User: The target is a bacterial L,D-TPase catalytic domain-containing protein.

Target sequence: MNTRQTIRITLACVLVACAQAAAAGKTPAPLARSRQLILVTTRGWDDVPGVLRRFERKGTGGAWAQVGRDVPVAVGRNGLGWGAGLVETGAEAGPQKKEGDGKAPAGLFALGPAFGFAPREEAAWLRVPYTPLTPAVECVDDTASRSYNRIVLRDAAGGADWNSSERMRSVEGYRWGLVVRHNAAPTVVGRGSCIFLHVWAGPGHGTAGCTAMGEENLTELLRWLDPKKSPLLVQLTEAEYARLRAAWRLPALASEK

Starting minibinder: MTLEEAAKEFFKSYTLVDAYYEFLEEFEEYTDDDDDDDDDDDELYDEMRELYNNMQDILYESQ

A model of the two together, with the target as the first chain:
């Protein structure tokens, strides 16, 4: 992310986050404006299995209604840790996500773009903009790089200054994916990088930091996703969900056994 | 301005995620989220998305 974009996005996010933190009993402004919600819950901080649910509402003052059924997911191989999204989490109790910790980020996050192996013409059903993955597309996880936590075209970057990256076309689970905007506005070195929703290696297979699910479940989610409805991800443990639900005006959930 | 020039300006940092969020910011500036008319918003969004996709393809081809 270039400096001007970082400054502009940081200022907006900080002002919103500060207002949310100072009025801890209020719905975060981005969430109050959203009409599509993806909710992931895990039993606790160290649990790999989770449940994904989708919700939609007609207007921002309306009640959330569940779309489709509960979907099994796998989060990080070491569970969840507080991430850097649309709400301030630095003062929260519980683990804080770091680069390489095997945790998926907990919090509230913007989503997109989508990406995958299919050529653009075979992904025309997506409402979200789509990035076809070629061998030139990399997500940089090198903390020493100016491109840390950015998805770049290697040859167009004016020379790579990194020694480590995900070559995204080479990762089978990235045949479909959606960016989770963790640690991007601003990007803080070492707080984690390259976080997506993507296709899992199989049920119960924890990730390095992403949240993963079966391919048909992910493509159903991607078909439903509509940027015009300001879709957001809420990813939390069940205890944190219960604690925040009323203040954030999130839907009540049936118990997951 | 040519489409190629627009694509290079829009993706000037060569970062695919940043460009997407600039696209969203631009779209939201031209719409009223609280006063949604699905037909008008759908048409505008589709046009902007197609322009975004075309600019990205041009960027890929310029490698």
């Amino acid at each position: 992310m270039n400096t001007r974009q970082t400054i502009r996005i940081t200022l907006a996010c900080v002002l919103v986050a500060c207002a949310q933190a100072a009025a801890a009993g209020k719905t975060p402004a981005p969430l109050a404006r959203s009409r599509q919600l993806i909710l992931v819950t895990t039993r606790g901080w160290d649990d790999v299995p989770g449940v994904l649910r989708r919700f939609e509402r007609k207007g921002t003052g309306g009640a959330w209604a569940q779309v489709g059924r509960d979907v099994p997911v796998a989060v990080g191989r070491n569970g969840l840790g507080w991430g850097a999204g649309l709400v301030e989490t630095g003062a929260e109790a519980g683990p804080q996500k770091k680069e390489g910790d095997g945790k998926a980020p907990a919090g509230l996050f913007a989503l997109g773009p989508a990406f995958g192996f299919a050529p653009r013409e075979e992904a025309a059903w997506l409402r979200v903009p789509y990035t076809p993955l070629t061998p030139a597309v990399e997500c940089v996880d090198d903390t020493a790089s100016r491109s840390y936590n950015r998805i770049v075209l290697r040859d167009a970057a004016g020379g790579a200054d990194w020694n480590s990256s995900e070559r995204m076309r080479s990762v089978e689970g990235y045949r479909w994916g959606l960016v989770v905007r963790h640690n991007a506005a601003p990007t803080v070195v070492g707080r984690g990088s390259c976080i997506f929703l993507h296709v899992w290696a199989g049920p119960g297979h924890g990730t390095a930091g992403c949240t993963a699910m079966g391919e048909e479940n992910l493509t159903e989610l991607l078909r439903w996703l509509d940027p015009k409805k300001s879709p957001l991800l809420v990813q939390l443990t069940e205890a944190e969900y219960a604690r925040l639900r009323a203040a954030w005006r999130l839907p009540a959930l049936a118990s997951e056994k | 301005m040519t489409l190629e020039e627009a694509a290079k300006e829009f993706f000037k940092s060569y970062t695919l995620v940043d460009a997407y969020y600039e696209f969203l910011e631009e779209f939201e500036e031209y719409t009223d989220d609280d006063d949604d008319d699905d037909d008008d918003d759908d048409e505008l969004y589709d046009e902007m998305r197609e322009l975004y996709n075309n600019m990205q393809d041009i960027l890929y081809e310029s490698q």

Reply: All structures and effects on binding here are computed predictions, not measurements.

User: The first trial makes Y20A, R49W and Q63L in the binder. Y20 lies against target G112, P113, V128 and P129 and hydrogen-bonds to L111's backbone, R49 bonds to the backbone of L126 and R127, and Q63 touches L153. Is this an improvement?

Reply: No, it is predicted to be a large step backward, with no reliable placement on the target. Losing Y20's broad ring contact may matter, but the replacements can't be judged separately.

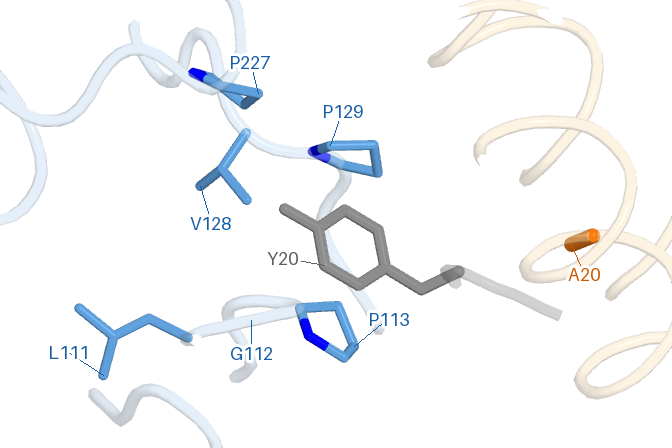
Y20A near target P113, V128 and P129, with the old side chain gray, the new one orange and target residues blue. Dashes in these pictures mark polar contacts in a single prediction; some don't hold up in repeat predictions, and the text doesn't count them.

User: Binder D18 and D42 form salt bridges with target R150 and K228, respectively, and Y45 rests on R127, P227 and K228. Do D18I, D42W and Y45E weaken binding?

Reply: Yes, predicted binding drops sharply, and the pose is uncertain. Giving up acids that face positive residues, along with an aromatic contact, is a plausible cause.

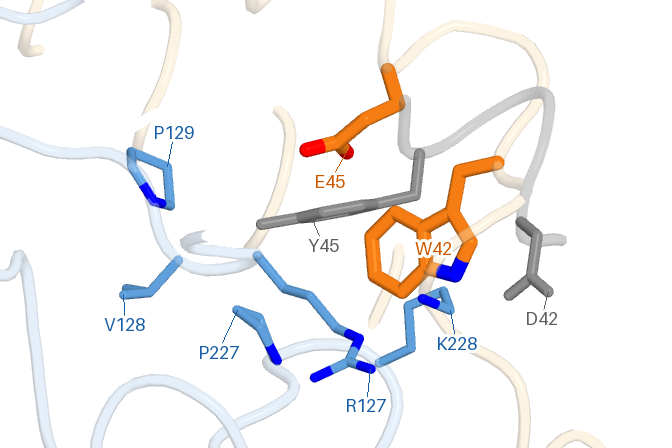
Y45E and D42W near target R127, P227 and K228.

User: Binder Y21 touches target A110, G112 and R181, F23 touches P129, and N53 hydrogen-bonds to R120. What do Y21R, F23H and N53Q do to the complex?

Reply: They greatly weaken it in the prediction, leaving no dependable pose. Arginine at 21 might be repelled by target R181, though it isn't tested alone.

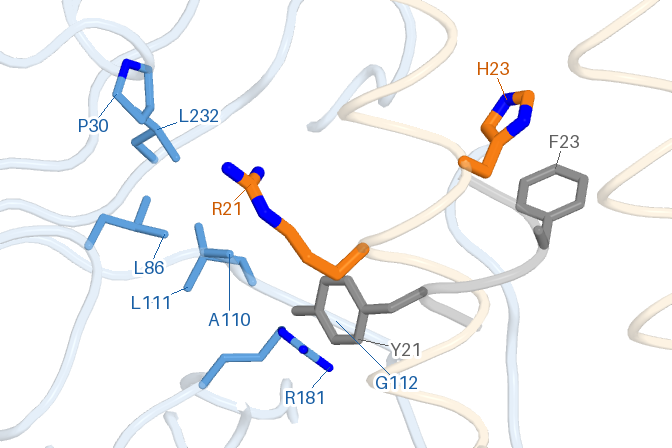
Y21R and F23H near target A110, G112 and R181.

User: Do D18G, R49Q and Y60L hold the target more firmly? D18 pairs with target R150, R49 grips the backbone at L126 and R127, and Y60 covers P132, T134 and L153.

Reply: No, far less firmly, the model suggests, and it can't settle on a placement. Glycine removes a charge and may loosen the binder's second helix, but any of the replacements could contribute.

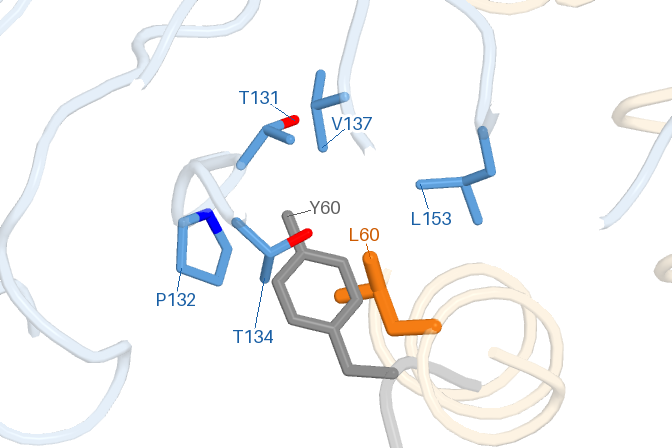
Y60L near target P132, T134 and L153.

User: Are Y20Q, Y21R and E22K an improvement? Both tyrosines lie against target G112 and bond to L111's backbone, while E22 has no lasting contact.

Reply: No, they are a major predicted setback, without a trustworthy pose. Flexible polar side chains probably cover this backbone and proline surface less well than rings.

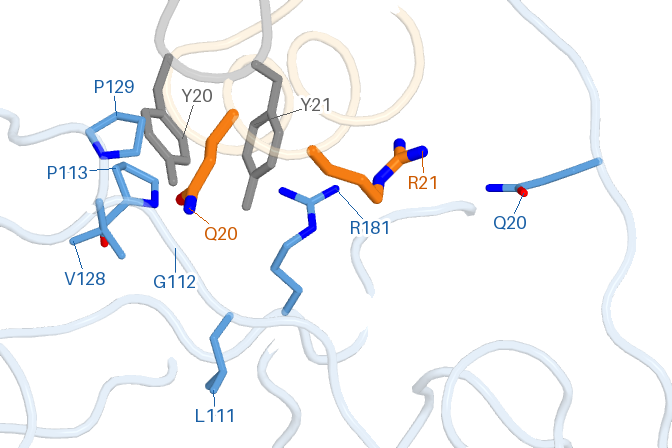
Y20Q and Y21R near target L111, G112, P113 and R181.

User: Does D18L alone, replacing the salt-bridge partner of target R150, weaken binding?

Reply: Yes, predicted binding is weaker. Leucine still touches R150 but can't pair with its charge, which suggests that the acid itself matters.

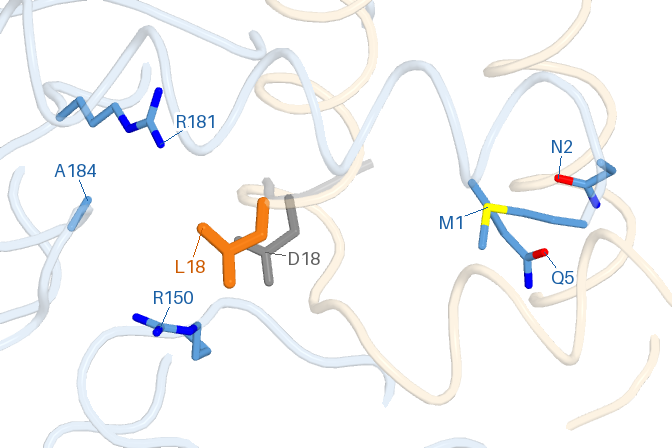
D18L near target R150 and R181.

User: What do L16A, E28Q and L59H do to binding strength? Binder L16 nestles against target I151, their backbones hydrogen-bonded, E28 only grazes S230, and L59 touches L153.

Reply: They are predicted to lower it greatly, and no pose is convincing. Alanine can keep a backbone bond, so lost hydrophobic contact at I151 or L153 seems a likelier cause.

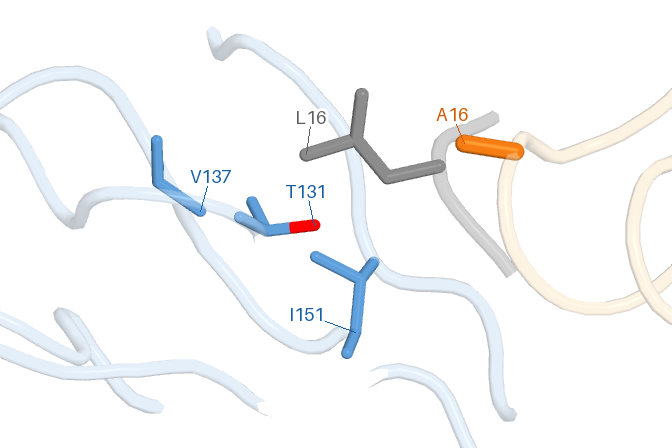
L16A near target T131, V137 and I151.

User: Binder D18 and D57 pair with target R150 and R120, respectively, and Y52 touches P129. Do D18Y, Y52F and D57E give a firmer hold?

Reply: No, the expected hold is much looser, with no clear placement. Y52F and D57E are chemically mild, so the lost charge at 18 is a suspect, though not isolated here.

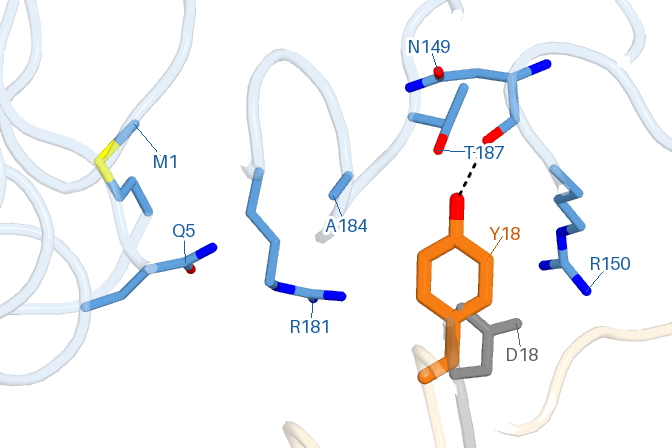
D18Y near target R150 and R181.

User: Do D18H, Y21L and F23W beat the best design so far? The old residues meet target R150, the A110 to G112 stretch, and P129, respectively.

Reply: No, the variant is predicted to be far worse, and its pose is unresolved. It lacks both the acid at 18 and the ring at 21, and either could matter.

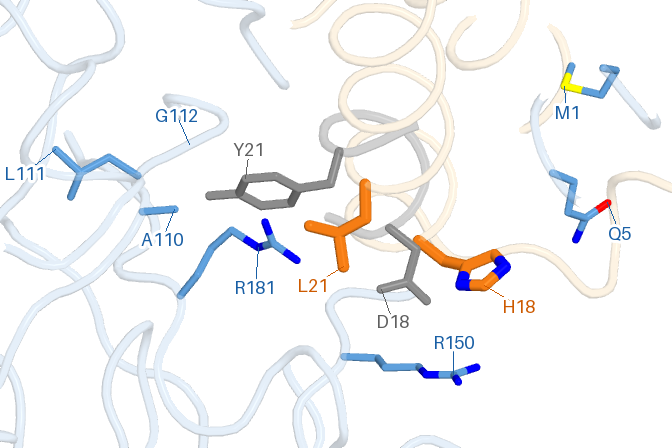
Y21L and D18H near target G112, R150 and R181.

User: Binder F23 leans on target P129. Does F23K weaken binding?

Reply: Yes, according to the prediction. Lysine finds no stable partner, and the binder shifts. Y21 gains contact with target L111, and Y52 and Q56 gain hydrogen bonds to T131 and Y130, but L16 and V17 lose I151. The ring may help seat the binder.

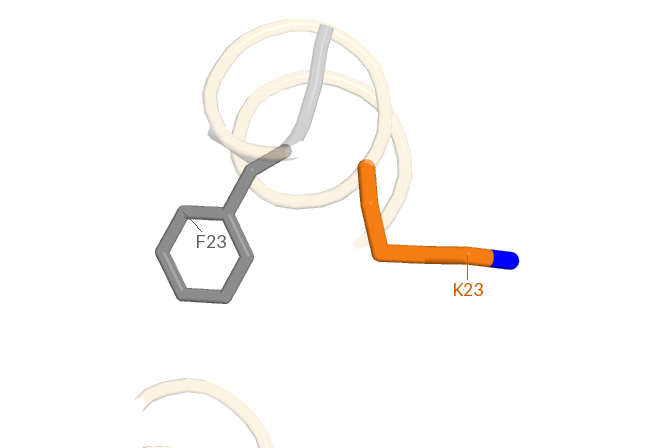
F23K, with the old binder laid onto the new pose.

User: Binder T15, in the loop before the second helix, touches target R150 and V152. What does T15V do to the complex?

Reply: It weakens the modelled complex greatly, leaving the placement in doubt. Valine is about threonine's size but lacks the hydroxyl, so a polar group may be needed here. The contacts alone don't explain so large a drop.

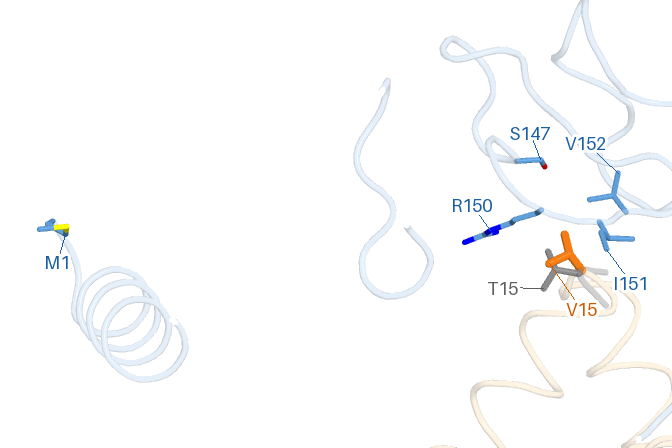
T15V near target R150, I151 and V152.

User: Do D18M, Y21W and Q63K bind more firmly? D18 pairs with target R150, Y21 touches A110, G112 and R181, and Q63 touches L153.

Reply: No, much less firmly in the prediction, with no credible pose. The acid at 18 is gone again, and tryptophan may be too bulky at 21, but their effects can't be separated.

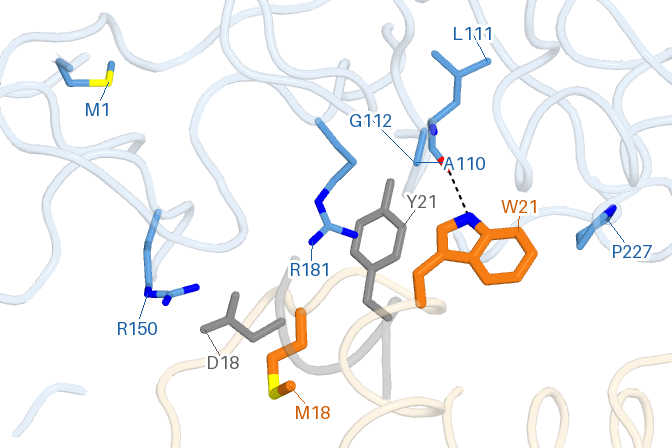
Y21W and D18M near target G112, R150 and R181.

User: Is T15D, replacing the threonine beside target R150 and V152, an improvement?

Reply: Yes, a predicted improvement, and it is carried forward. D15 gives up V152 but forms a salt bridge with R150. Binder D18 gains one with target R181, while Y20 loses its bond to L111. An acid probably suits this arginine-rich patch, consistent with valine's poor showing.

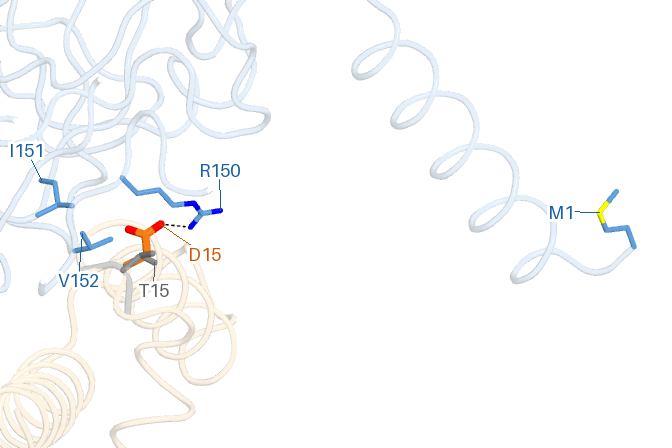
T15D near target R150, I151 and V152.

User: On top of T15D, do Y21F, Q56V and Y60L weaken binding? Y21 hydrogen-bonds to the target backbone at L111 and G112, Q56 to R120 and T131, and Y60 to P132's backbone.

Reply: No, they strengthen predicted binding and join the best design so far. Those hydrogen bonds go, but F21 still touches A110, G112 and R181, V56 meets T131, and L60 meets P132 and L153. Binder D15 and N53 gain bonds to the backbone of target I151 and Y130, respectively, and R49 reaches P129. Compact nonpolar side chains may let the helices settle better, though no single replacement can take the credit. Y60L was also in the much weaker fourth trial, so it evidently isn't harmful in every setting.

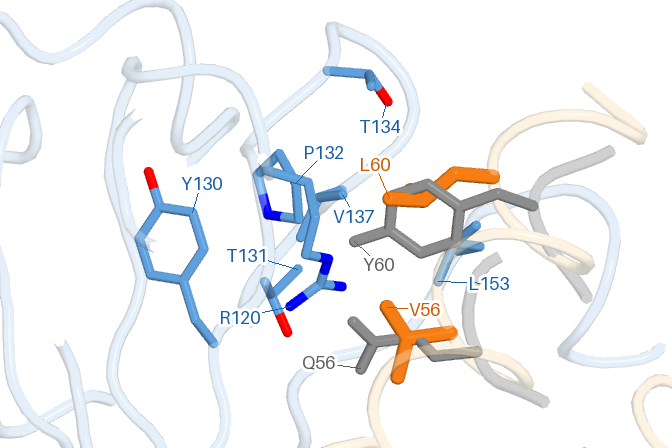
Y60L and Q56V near target T131, P132 and L153.

User: What do F11M, R49Q and Q63R do to that complex? Binder F11 has no persistent contact, R49 touches target R127 and P129, and Q63 touches A136 and L153.

Reply: They are predicted to weaken it greatly and are not kept. M11 and R63 have no lasting partners. Q49 keeps P129 and the bond to R127's backbone, but both it and binder Y45 stop resting against R127. That looser fit may contribute, as may an effect of F11M on the binder's fold.

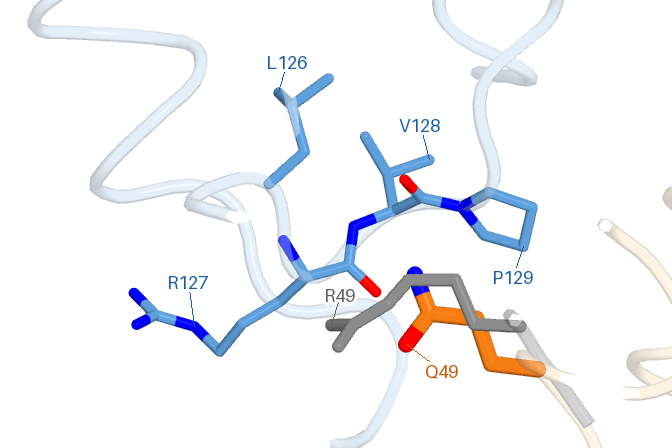
R49Q near target R127 and P129.

User: Which design is best overall, and what does this target want?

Reply: The best carries T15D, Y21F, Q56V and Y60L. It is predicted to bind far better than the start, with a confidently modelled interface.

Final sequence: MTLEEAAKEFFKSYDLVDAYFEFLEEFEEYTDDDDDDDDDDDELYDEMRELYNNMVDILLESQ

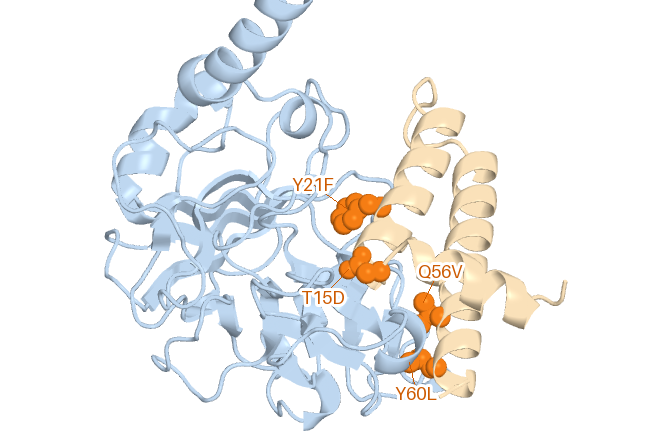
The final complex, with the target pale blue, the binder pale orange and the changed side chains as orange spheres.

The predictions favor acids at binder positions 15 and 18, near target R150 and R181, the preference best supported by single replacements. They also favor hydrophobic L16 and V17 against target I151, and rings at 20 and 21 over the A110 to P113 stretch, with Y20 reaching P129.

Along the third helix, the favored design keeps Y45 and R49 against target R127, N53 bonding to R120, and acids at 42 and 57 facing K228 and R120. Nonpolar residues at 56, 59 and 60 cover target T131, P132 and L153. These positions changed only in groups, so their individual importance is less certain.

The predictions argue against valine at 15, losing the acid at 18 and lysine at 23, and more tentatively against removing the rings at 20 and 21.